# Tuning a minibinder against a rhodanese domain-containing protein

The starting design is a 68-residue minibinder that rests its first and third helices against a rhodanese domain-containing protein from Actinomycetota.

Target sequence: MAVGTNRRTLEELLDAARARIKQLEPAQAFAEAERGAVLIDIRSDFDRERDGIIPGSLHIPRTVLEWRLDPESSWRNPHVGGLDEQILLLCDHGFSSSFAAANLIDLGFARAGDIVGGFAAWQAAGLPTSPSPRYRRQPGEPAGMRPADP

Starting binder: QPGYSGIIYNFLKRQLKYYKDRLENGGDDDDDDDEKDIEYLEDLMELLKSGKDPQEVYNKYEYYFDYQ

Predicted starting complex, target first:
Amino acid sequence: MAVGTNRRTLEELLDAARARIKQLEPAQAFAEAERGAVLIDIRSDFDRERDGIIPGSLHIPRTVLEWRLDPESSWRNPHVGGLDEQILLLCDHGFSSSFAAANLIDLGFARAGDIVGGFAAWQAAGLPTSPSPRYRRQPGEPAGMRPADP
Amino acid sequence: QPGYSGIIYNFLKRQLKYYKDRLENGGDDDDDDDEKDIEYLEDLMELLKSGKDPQEVYNKYEYYFDYQ
């Protein structure tokens, strides 16, 4: 009784996340990236190897995203700038990226958003893609680990 | 090639900033490879400015940093 009456559905959670972020269609995200927005691909290595990547995007898997972006994290990705950056997340189909972008809002990235329809929609729009590179981490990136318990 | 040259340029600029910051603020362990990497990134950015196809420039970046 208490669990069922005090829960929220997946759709309610997704709607709440999307109300806090900016969602851009692929062509809009392309235009913003051309002007300096940072595209971050949160897909798995498997998805990238299967379907390809967006050239010039950064790869930060969903499982470590917050550790890579929080300015106070010792695991921070050195290629991401400050809290004023416009960050546009992409996943496969534009669902998990909405939750992730809402987390980035909480971390202080006030301009965080995602790409409607994710990589699938980007590809369907005929926007640039490339095969996944062999080496997946950028120079200086920490490994894809979470912090150990202190 | 029009379209997406800004994306590749900004990507290279972020890579370049990382290496320059490390070189300027690094300790005694500065590496000759950092200077080579900086020079290569600058060359790639000049290719973009000259109108080189952004896809070809990205492919050059990927090949260089893929341990080749």

On helix 1, binder Y4 and I7 sit around target F30, while binder Y18 and Y19 reach target P139. Helix 3 meets target I53, P55 and the loop from S130 to Y135. All structures here are computational predictions, and each outcome is computed at the modelled interface rather than measured. Each step is compared with the parent, the best design so far.

1. Binder G6 hydrogen-bonds through its backbone to target E34, and binder E62 lies against target P133. Would G6->M with E62->T mature affinity? Yes, predicted affinity improves, and this becomes the parent. M6 rests on target E34, T62 keeps the proline contact, and binder R14 and Y18 gain hydrogen bonds to the target backbone. Methionine may add contact surface and steady the helix, though either change could be responsible.

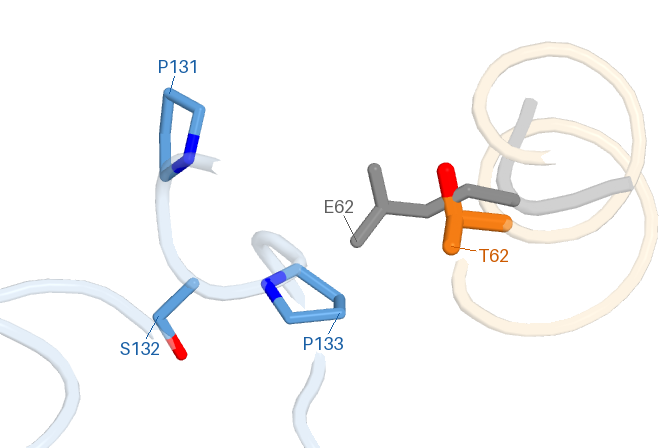
E62->T beside target P131, S132 and P133, with the old side chain gray, the new one orange and target residues blue. In every panel, a dashed line is a polar contact in that particular model; the text goes by what most predictions agree on, which may be fewer bonds.

2. Binder R14 hydrogen-bonds to the backbone of target H79 and forms a salt bridge with target E85; binder T62 touches target P133. Should you prioritize R14->S with T62->I? No, predicted binding falls sharply. The variant has no reliable placement on the target, plausibly because serine lacks arginine's reach and charge.

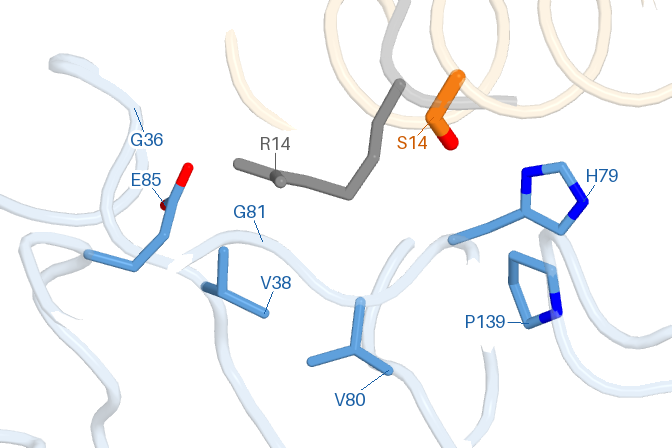
R14->S near target V38, H79 and E85.

3. Binder G3 grazes target F30 and E34, and binder Q55 hydrogen-bonds to target S130. True or false: G3->R with Q55->L strengthens binding? False; modelled binding weakens. R3 gains a salt bridge with target E34, and L55 trades the hydrogen bond for contact with target P55 and P128. Binder Y18 also loses its hydrogen bond, so the losses may outweigh the gains.

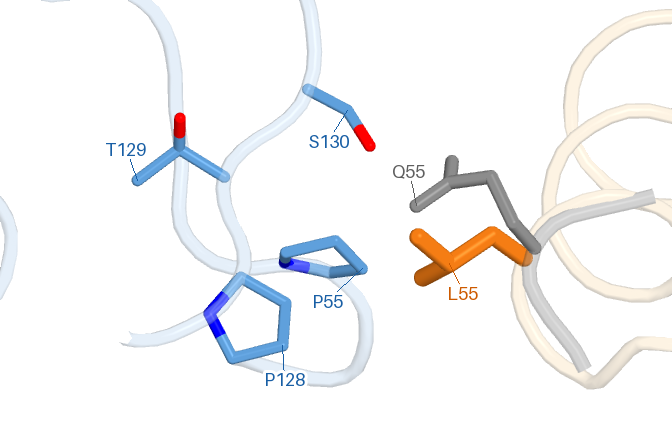
Q55->L near target P55, P128 and S130.

4. Binder I8 rests on target P55, while binder Y19 touches target P139 and hydrogen-bonds to the backbone of target G140. Is binding preserved after I8->H and Y19->L? No, it is predicted to be greatly reduced. No convincing complex emerges. Histidine may be too polar for the proline surface, and leucine has no hydroxyl to offer.

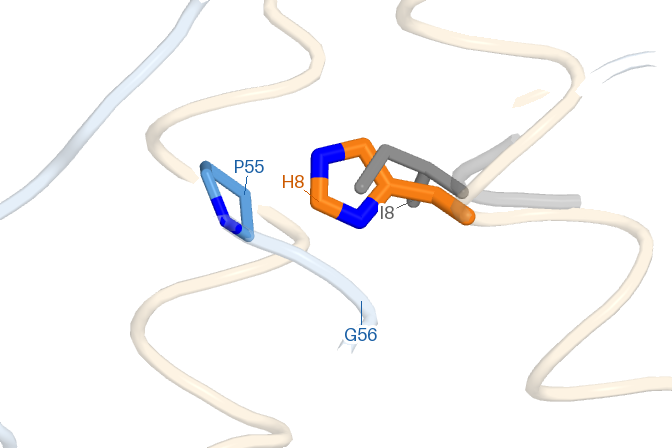
I8->H beside target P55 and G56.

5. Binder I7 covers target F30, A33 and E34; binder Y18 meets target P78, H79 and G140; binder N59 brushes target S130. Is this a worse binder after I7->Y, Y18->S and N59->H? Yes, it is expected to bind far worse. Its placement becomes uncertain. Tyrosine may crowd position 7, while serine removes a broad ring at 18.

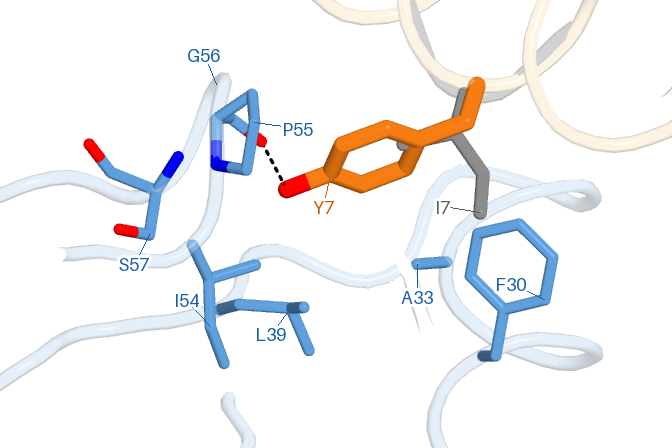
I7->Y among target F30, A33, P55 and G56.

6. Binder M6 lies on target E34, and binder N59 scarcely reaches target S130. Would the M6->Y, N59->P variant bind less well than the parent? Yes, much less well in the prediction. No dependable bound arrangement appears. Proline lacks the backbone NH a helix needs and may disrupt helix 3, although the tyrosine could also contribute.

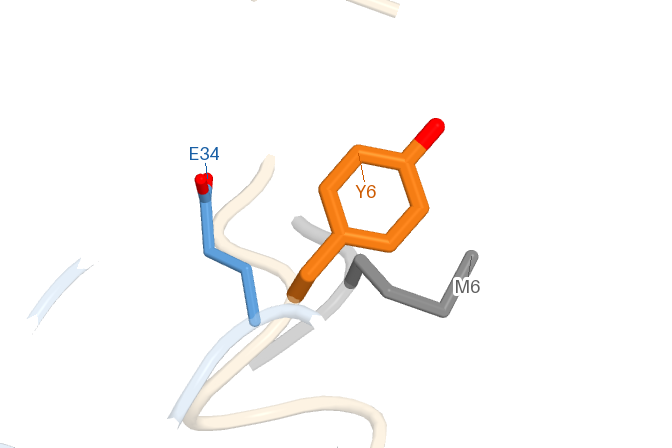
M6->Y beside target E34.

7. Binder M6 touches target E34, and binder Y18 hydrogen-bonds to the backbone of target G140. Would M6->H with Y18->W count as affinity maturation? No, the pair erodes predicted affinity. H6 keeps its contact, and W18 adds target P139 but drops the hydrogen bond. Binder R14 also leaves target H79, suggesting that the larger ring may unsettle this patch.

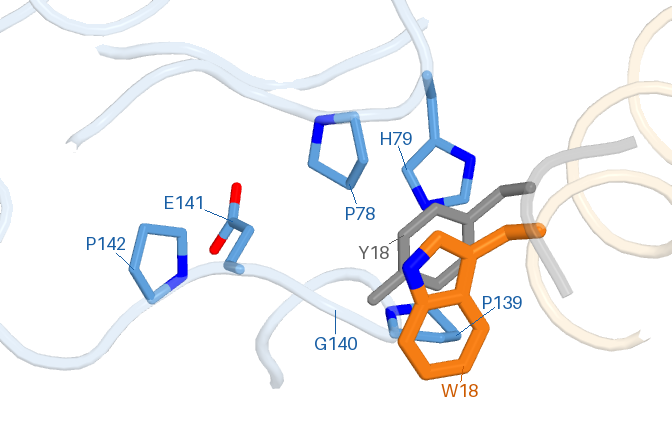
Y18->W among target P78, H79, P139 and G140.

8. Binder Y61 and F65 both lean on target P139. Should Y61->W with F65->Q be a priority to make? There is no particular reason; computed binding is about the same, and the parent stays. W61 has no lasting target contact, Q65 meets target R136, and binder R14 loses target H79 and E85. The contacts do not explain why these losses cost so little.

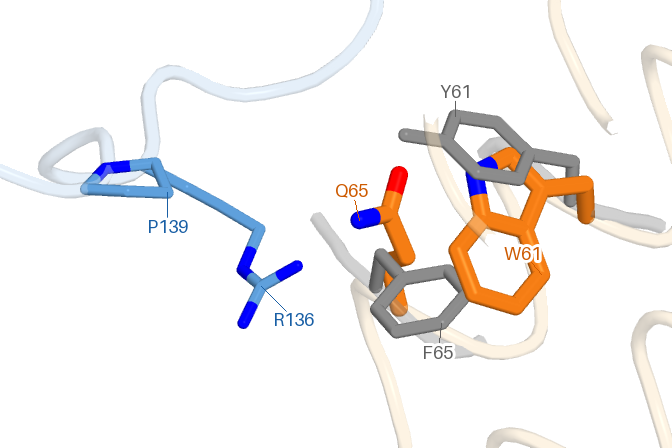
F65->Q and Y61->W with target R136 and P139.

9. Binder M6 contacts target E34, and binder R14 engages target H79 and E85. True or false: M6->F with R14->P tightens binding? False; predicted binding is far weaker. The binder cannot be placed with confidence. Proline removes the charged side chain and probably distorts helix 1.

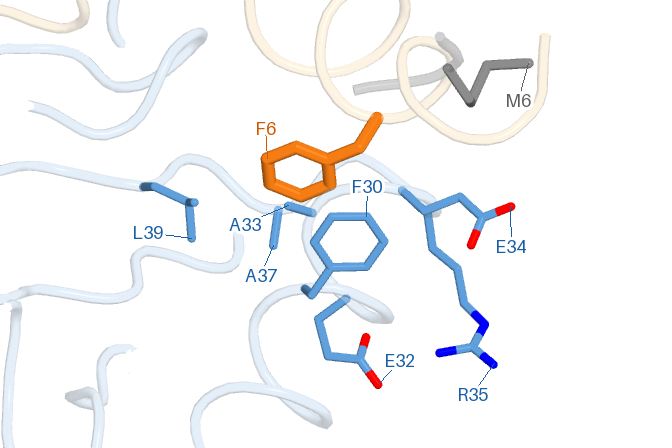
M6->F, with the variant laid onto the earlier design's pose, near target F30, A33, E34 and R35.

10. Binder Y4 sits on target P55 and P128, while binder Y67 has no consistent target contact. Does binding survive Y4->V with Y67->E? No, modelled binding drops steeply. V4 touches target F30 and P128 but loses target P55, and E67 remains unengaged. Valine is probably too short to span both prolines, though the added charge at 67 may matter too.

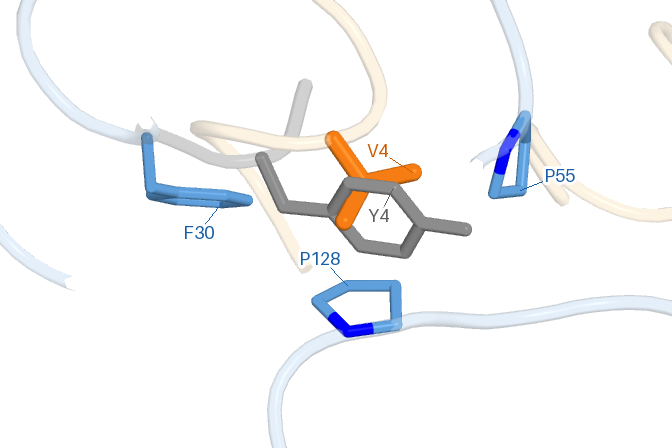
Y4->V among target F30, P55 and P128.

11. Binder Y4 spans those same prolines, and binder Q55 hydrogen-bonds to target S130. Is the binder worse after Y4->F and Q55->M? No, it is predicted to bind better and becomes the parent. F4 touches target F30, P55 and P128 together, and M55 settles against target P55. Both changes reduce polarity, which likely suits this hydrophobic patch.

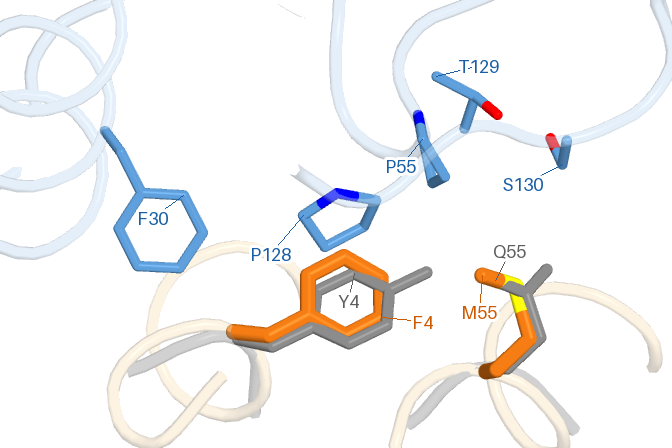
Y4->F and Q55->M with target F30, P55, P128 and S130.

12. Binder Q1 and F4 share target F30 and P128, and binder R14 now lies along target V38 and H79. Would a variant with Q1->A, F4->Y and R14->N bind less well? Yes, it is expected to bind far less well. The binder shifts, A1 disengages, and binder N10 and Q15 lose hydrogen bonds. Y4 keeps the ring's contacts, so the shorter side chains at 1 and 14 seem the likelier causes.

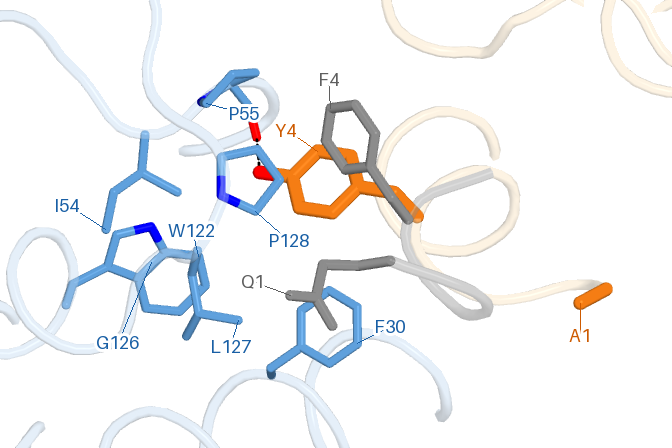
F4->Y and Q1->A near target F30, P55 and P128.

13. Binder F4 covers target F30, P55 and P128, and binder F11 rests on target G56. Would F4->E with F11->M mature affinity? No, predicted affinity erodes badly. M11 retains its contact, but E4 keeps only target P128. A carboxylate is probably a poor match for this nonpolar surface.

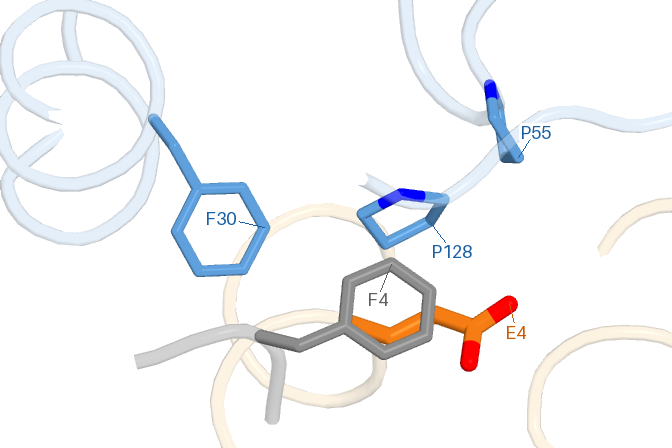
F4->E among target F30, P55 and P128.

14. Binder Q1, F4 and I7 all touch target F30. Should you prioritize Q1->V, F4->Y and I7->S together? No, computed binding falls a long way. V1 and Y4 keep the earlier contacts, while S7 replaces packing with hydrogen bonds to target A33 and E34, and binder N10 loses its own bonds there. New hydrogen bonds apparently do not repay the lost nonpolar contact.

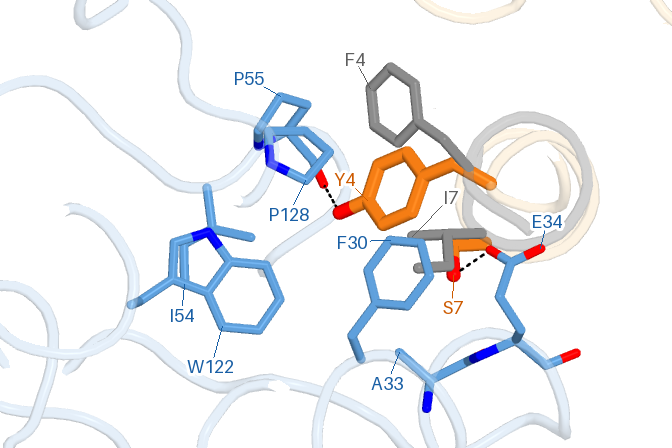
F4->Y and I7->S near target F30, A33, E34 and P55.

15. Binder I7 meets target F30, A33 and E34; binder Q15 hydrogen-bonds to target H79; binder F65 touches target P139. True or false: I7->V, Q15->F and F65->M together strengthen binding? True, predicted binding improves, giving a new parent. V7 keeps isoleucine's partners, F15 spreads across target L58, H79 and Q138, and M65 adds target Y135. Broader packing probably helps, as may binder R14's new hydrogen bonds to the target backbone, but no single change can take the credit.

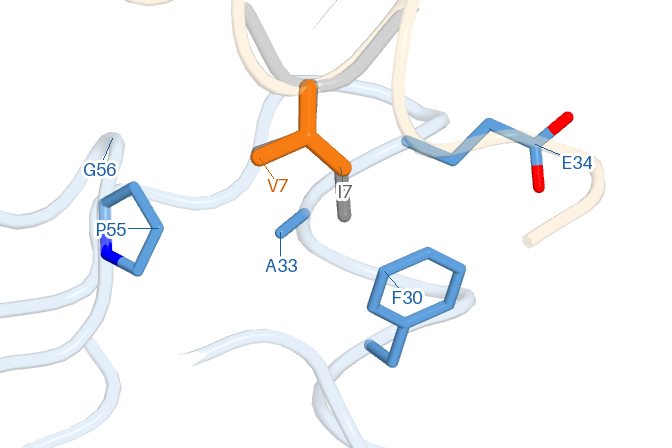
I7->V beside target F30, A33 and E34.

16. Binder G3 skims target F30 and E34, while binder Y40, on helix 2, makes no persistent target contact. Is binding preserved with G3->A and Y40->T? No, predicted binding is reduced, and the parent stays. Neither new residue gains a contact, and binder Q1 lets go of target F30 and P128. The loop may need glycine's flexibility, or threonine may affect the binder's fold.

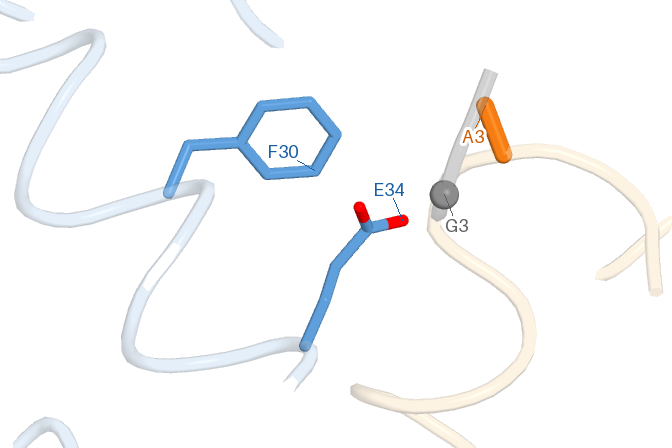
G3->A near target F30 and E34.

The best design comes from step 15 and carries Y4->F, G6->M, I7->V, Q15->F, Q55->M, E62->T and F65->M. It is predicted to bind far better than the start, with a confidently modelled interface.

Final binder: QPGFSMVIYNFLKRFLKYYKDRLENGGDDDDDDDEKDIEYLEDLMELLKSGKDPMEVYNKYTYYMDYQ

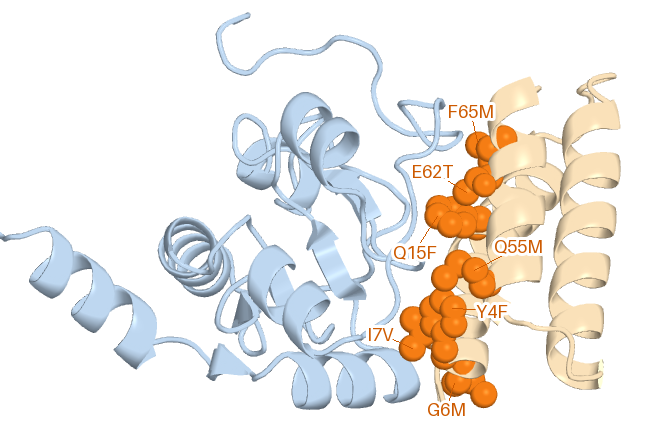
The whole final complex, with the target pale blue, the binder pale orange and side chains that differ from the start as orange spheres.

What does this target want? Every step combines changes, so preferences at single positions are inferences. The predictions favor nonpolar cover around target F30 and P55: phenylalanine at binder position 4, aliphatic side chains at 7 and 8, and methionine at 55, with another methionine at 6 against target E34. Around target H79 and P139, they favor arginine at binder position 14, phenylalanine at 15 and tyrosines at 18 and 19. Binder T62 and M65 extend the interface along the target's P133 to P139 loop.

The predictions disfavor small or charged residues at binder position 4, polar or bulky ones at 7 and 8, shorter replacements for R14, and proline within either contacting helix.